User: An aromatic residue, a phenylalanine, sits in a loop at this site on a viral C2H2-type domain-containing protein. How does my 82-residue minibinder meet it?

Target: MLLRAILGRLSMATATESDDETPVYECLVCQKEYYQHELEDHASHCFGYHPDMGEDVLMLKFEQI

Starting design: SEERKKELLRAMIRDGERMVKKQEENNIEEGIIIYIAETAFLINKLLGDEKGYEIGEILMANKKFTKKELMEILEEMKKLVN

This is the structural model for those sequences.
């Protein structure tokens, strides 16, 4: 519980004290975290991929944290 | 979240339907069948539904399905994620 509160404050501080504006995403399939520029490469190597699947479906694998 | 997982799975199922519909009735690319099986396994992994695992195993054990059979399997998968 306390650790989540601290991490939550660090996320808010990103908007006020930190230079880090890079969004972080969780892959719902493997539950690992990625930056926005890493998403396409990961999606093509992650479970449940086919080259003909829609890009909108690929991006649904990721939930912004 | 549980709803987000369902949204993903529903979208993957609909893409599976789209890909299957483009195939010839008795000549379905194996990669599409594998994709559907992996989607079924994800129903099990993400939602805890053992029927998803059973479907995935059936698809992986025999990768020679007709378009009609795959569409029926995809409809059953939709029921699991509603």
């Amino acid at each position: 519980m306390l650790l989540r509160a601290i991490l939550g404050r660090l996320s808010m501080a990103t908007a006020t004290e930190s230079d880090d504006e890079t969004p972080v995403y969780e892959c719902l399939v493997c539950q690992k975290e990625y930056y926005q520029h890493e998403l396409e490469d990961h999606a093509s190597h992650c479970f449940g991929y086919h080259p003909d699947m829609g890009e909108d479906v690929l991006m649904l694998k990721f939930e912004q944290i | 979240s549980e709803e987000r997982k369902k949204e993903l799975l529903r979208a993957m199922i609909r893409d599976g339907e789209r890909m299957v519909k483009k195939q010839e009735e008795n000549n379905i690319e194996e990669g599409i069948i594998i994709y559907i099986a992996e989607t079924a396994f994800l129903i099990n992994k993400l939602l805890g539904d053992e029927k998803g695992y059973e479907i995935g195993e059936i698809l992986m054990a025999n990768k020679k399905f007709t378009k009609k059979e795959l569409m029926e399997i995809l409809e059953e998968m939709k029921k699991l994620v509603n």

Expert: Binder helix 2 covers that residue, target F47, and nearby H50, while helix 1 lies against target L28, V57 and L60. Every structure and effect on binding here is computed, not measured.

User: What does R4Y/M19L do to the binder?

Expert: R4 touches target L28 and E63 and hydrogen-bonds to the L60 and F62 backbone; M19 meets target H50 and D52. The variant ranks far lower. L19 keeps its partners, but Y4 loses L28 and the hydrogen bonds, which may explain the drop.

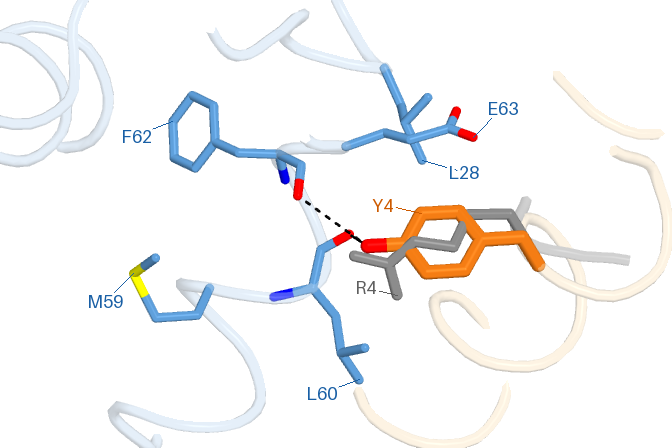
R4Y near target L28, L60 and F62, with the old side chain gray, the new one orange and target residues blue. Only one of the repeated predictions is pictured each time, with dashes for its possible hydrogen bonds; the description keeps to bonds found in a majority of the models.

User: And E38D/N44Y?

Expert: E38 rests on target F47 and G48, bonding to the latter's backbone; N44 has no stable partner. Predicted affinity is higher, making this the working design. D38 keeps the packing without the bond, and Y44 makes no lasting contact, so the contacts leave the gain unexplained.

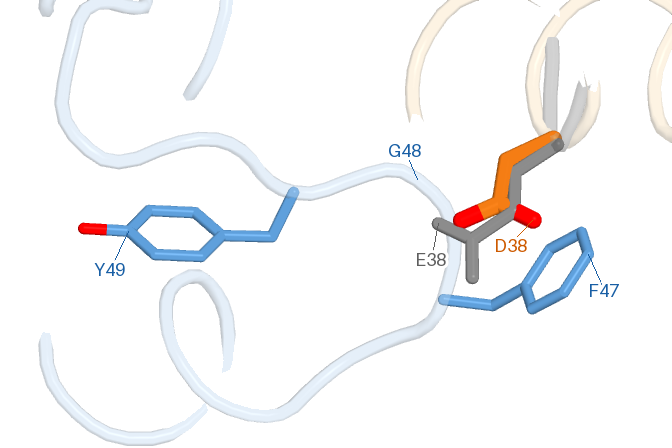
E38D beside target F47, G48 and Y49.

User: What about L8V/I32T?

Expert: L8 lies against target L28, L60 and K61, and I32 against target H50. This ranks lower than the working design. V8 loses L28 and T32 only grazes H50, suggesting that the smaller side chains fall short.

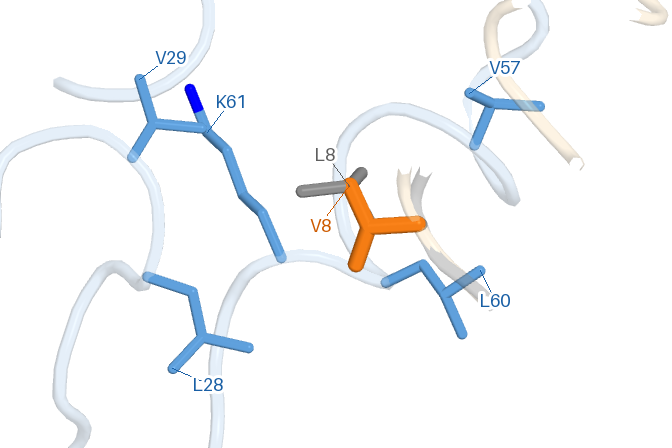
L8V among target L28, L60 and K61.

User: How does R4I/K5V fare?

Expert: R4 contacts target L28 and E63 and bonds to the F62 backbone; K5 brushes target L28. By the model, the variant is much less likely to bind. No reliable placement emerges, perhaps partly because isoleucine's side chain cannot hydrogen-bond.

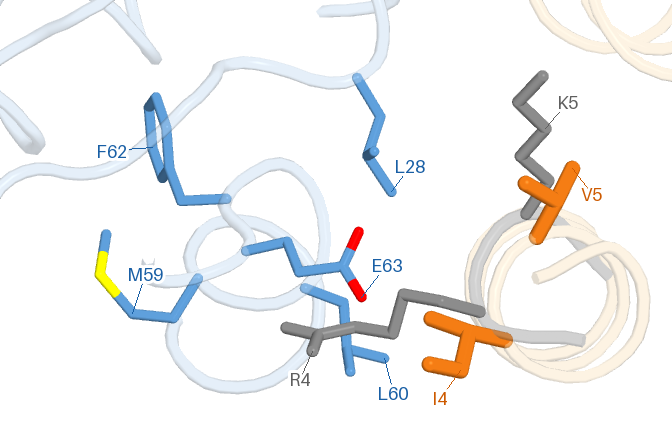
R4I/K5V laid onto the earlier design's pose, near target L28, F62 and E63.

User: And M12T/D38S?

Expert: M12 touches target G48, and D38 target F47 and G48. Predicted affinity is far lower, and the pose is uncertain. Shorter side chains may leave this loop poorly covered, though either mutation could be responsible.

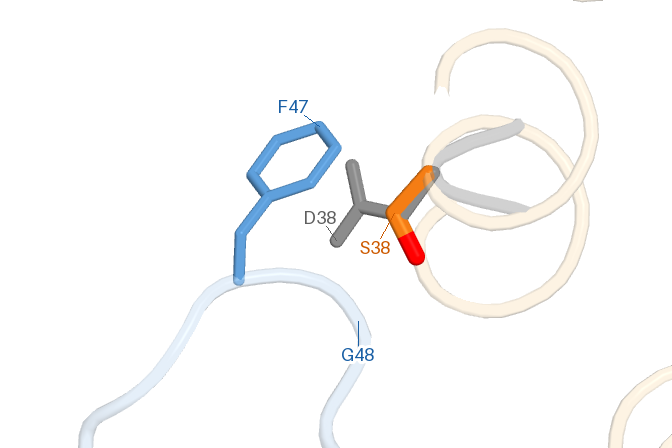
D38S overlaid on the earlier pose, beside target F47 and G48.

User: What happens with R4H/G31S?

Expert: R4 still meets target L28, E63 and the F62 backbone, while G31 hardly reaches target H50. The variant ranks higher and becomes the working design. H4 retains the packing and bonds to the target's L60 backbone. S31 hydrogen-bonds to H50, as binder E29 and I32 let go of it. Either new bond might contribute.

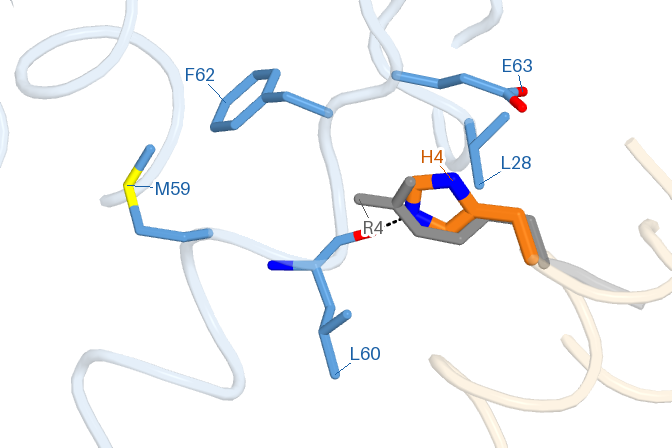
R4H near target L28, L60 and E63.

User: What about S1G/M12I?

Expert: S1 hydrogen-bonds to target E63, and M12 lies on target G48 and M53. This ranks far lower. G1 loses those bonds, I12 shifts to target F47 and V57, and binder S31 releases target H50. The branched isoleucine may alter how the helices sit.

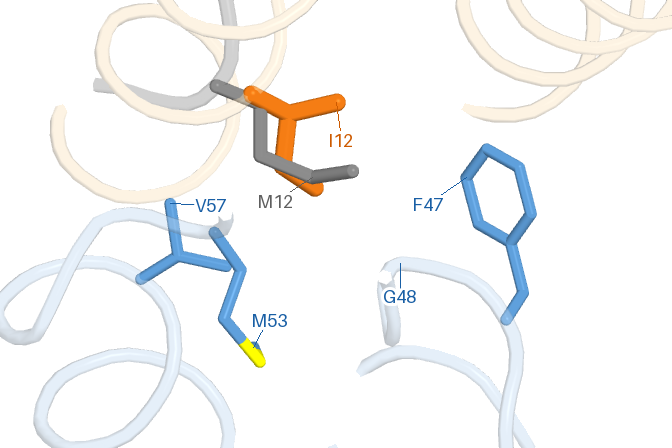
M12I among target F47, G48, M53 and V57.

User: And L8Y/Y35F?

Expert: L8 contacts target L28, L60 and K61; Y35 contacts target G48, H50 and M53. The model makes this variant more likely to bind, and both mutations carry forward. Y8 keeps the same partners, F35 retains H50 and M53, and helix 1 gains packing elsewhere. The larger ring at 8 may fill its space better, but its effect is not isolated.

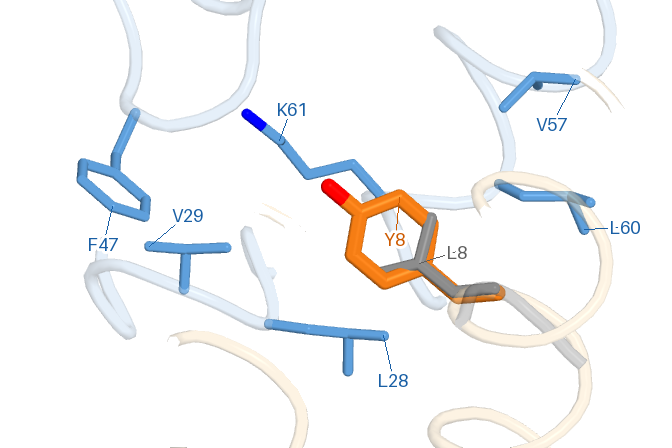
L8Y among target L28, L60 and K61.

User: How about R18V/L42P?

Expert: R18 skims target G54, while L42 presses against target V29 and F47. Predicted affinity is much lower, with no dependable pose. Proline probably disrupts helix 2 as well as removing leucine's hydrophobic packing.

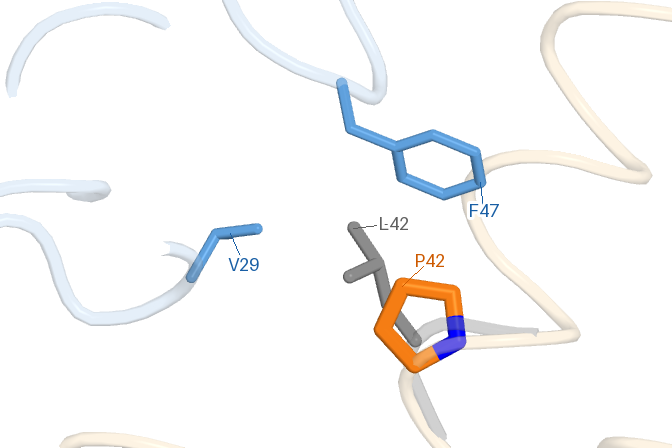
L42P overlaid on the earlier pose, beside target V29 and F47.

User: What does S31N/K45Y do?

Expert: S31 bonds to target H50, and K45 leans on target V29. The variant ranks far lower and cannot be placed with confidence. Asparagine may miss serine's bonding geometry, or tyrosine may crowd V29.

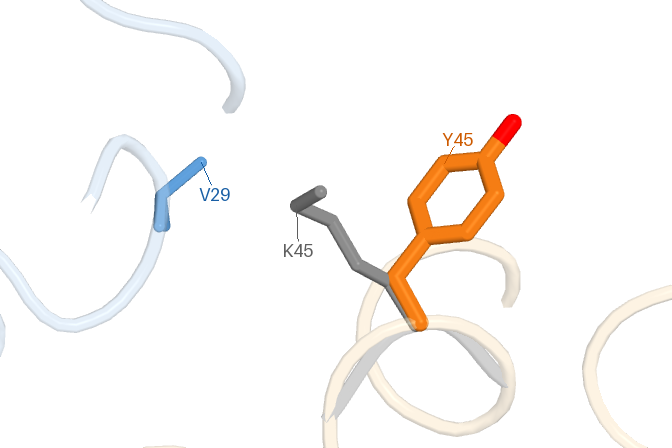
K45Y superimposed on the earlier pose, beside target V29.

User: And D15E/F41Y?

Expert: D15 touches target M53 and V57 and bonds to the G54 backbone; F41 grazes target F47. The ranking is about the same, so the working design stays. E15 preserves aspartate's contacts, suggesting room for a longer acid, while Y41 settles against F47 without evident benefit.

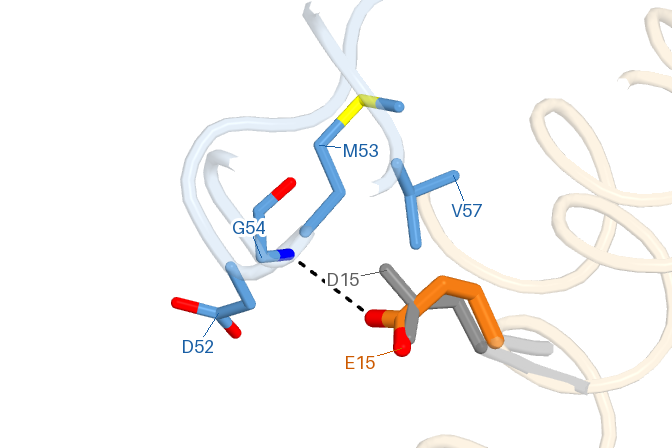
D15E near target M53, G54 and V57.

User: What about D38N/L46Y?

Expert: D38 sits on target F47 and G48, and L46 just reaches target L28. Binding is much less likely, by the model, and the arrangement is unresolved. The loop may prefer an acid at binder position 38, or a ring may fit badly at 46.

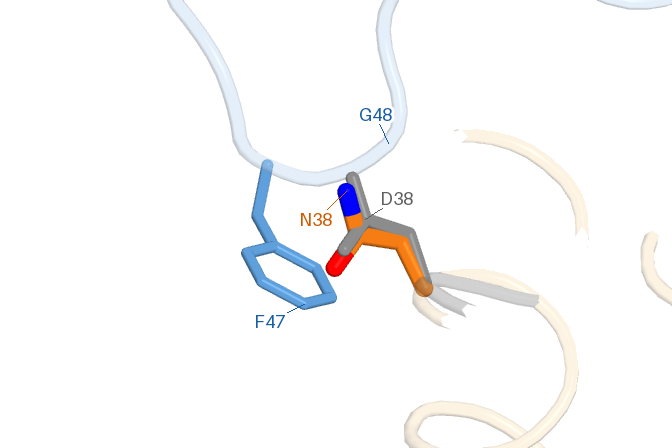
D38N overlaid on the earlier pose, beside target F47 and G48.

User: How does F35S/L46F compare?

Expert: F35 covers target H50 and M53, while L46 brushes target L28. This ranks far lower, without a trustworthy pose. Serine probably cannot replace the ring's broad packing surface, although bulk at 46 is again a possible cause.

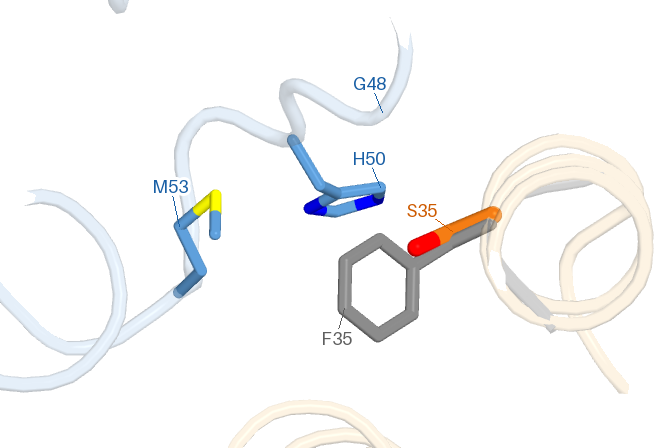
F35S superimposed on the earlier pose, near target G48, H50 and M53.

User: And Y8F/S31R?

Expert: Y8 lies against target L28, L60 and K61, and S31 bonds to target H50. Predicted affinity is far lower. F8 keeps its partners and adds target V29, whereas R31 finds no stable contact. That points toward the lost H50 bond, though tyrosine's hydroxyl could also matter.

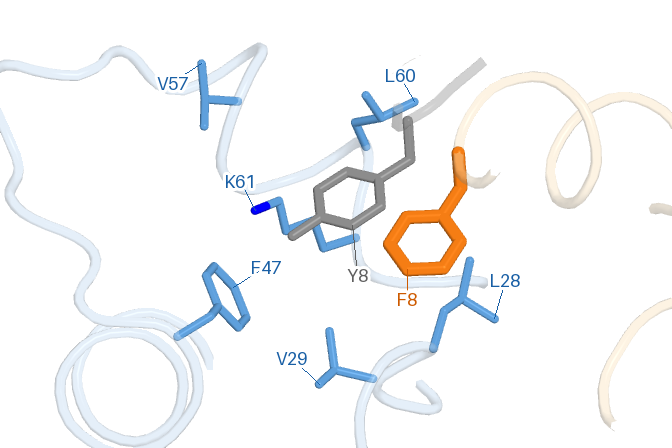
Y8F among target L28, V29, L60 and K61.

User: What happens with Y8Q/D15H?

Expert: Y8 occupies that same patch, and D15 meets target M53, V57 and the G54 backbone. The variant ranks much lower, and its placement is unclear. Glutamine may be too polar for the target's leucines, and histidine may forfeit the backbone bond.

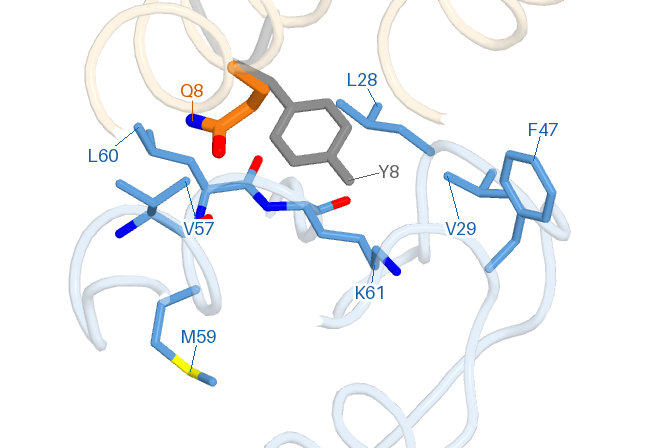
Y8Q overlaid on the earlier pose, among target L28, L60 and K61.

User: How about Y8R/K45R?

Expert: Y8 touches target L28, L60 and K61, and K45 target V29. The model finds binding far less likely and offers no convincing pose. Arginine at 8 would put positive charge beside those leucines and K61, plausibly a greater cost than the conservative change at 45.

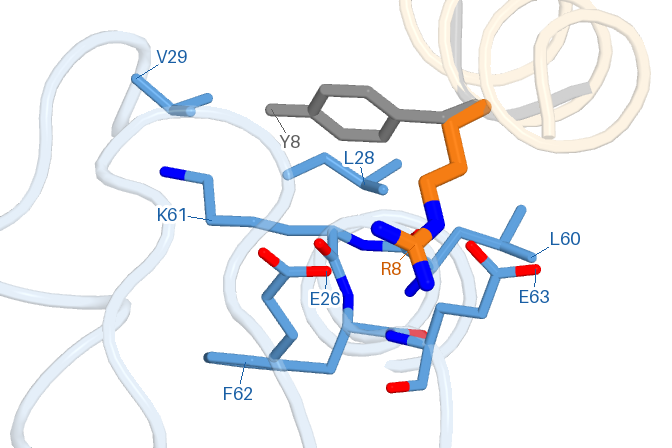
Y8R superimposed on the earlier pose, near target L28, L60 and K61.

User: And H4I/F41K?

Expert: H4 contacts target L28 and E63 and bonds to the L60 and F62 backbone; F41 skims target F47. Predicted affinity is much lower, with no settled pose. Isoleucine cannot supply those side-chain bonds, and lysine may suit F47's surroundings poorly.

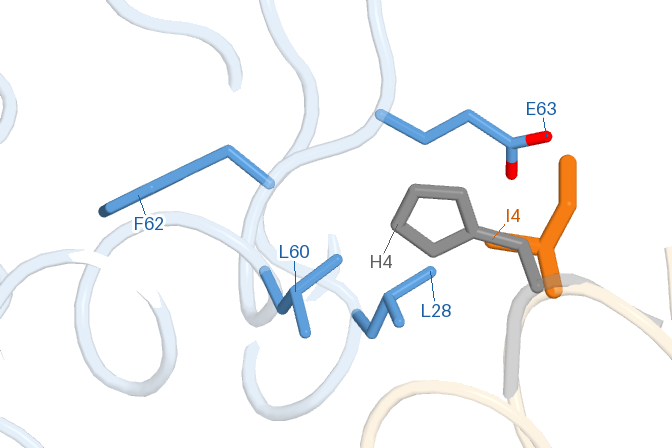
H4I overlaid on the earlier pose, near target L28, L60, F62 and E63.

User: Which design is best overall?

Expert: The one carrying R4H/L8Y/G31S/Y35F/E38D/N44Y. It ranks far higher than the start, and its interface is predicted with confidence.

Its sequence: SEEHKKEYLRAMIRDGERMVKKQEENNIEESIIIFIADTAFLIYKLLGDEKGYEIGEILMANKKFTKKELMEILEEMKKLVN

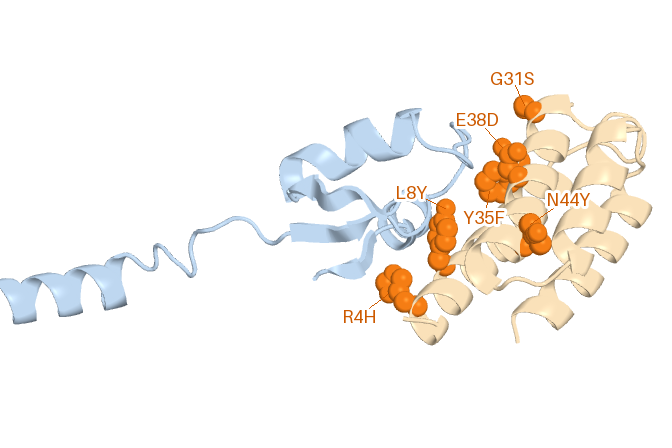
The final complex, with the target pale blue, the binder pale orange and side chains that differ from the start as orange spheres.

User: What does this target want from a binder?

Expert: Because mutations come in pairs, each preference is an inference. On binder helix 1, the predictions favor histidine at 4, bonding to the target's L60 and F62 backbone, and tyrosine at 8, against target L28, L60 and K61. They also favor keeping a flexible methionine at 12 and an acid at 15, near target G54.

On helix 2, they favor a small hydrogen-bonding serine at 31 for target H50, an aromatic ring at 35 over target H50 and M53, aspartate at 38 beside target F47 and G48, and leucine at 42 against target V29 and F47.

They disfavor binders with isoleucine or tyrosine at 4, small or strongly polar residues at 8, beta-branched residues at 12, longer side chains at 31, no ring at 35, no acid at 38, rings at 46, or proline at 42.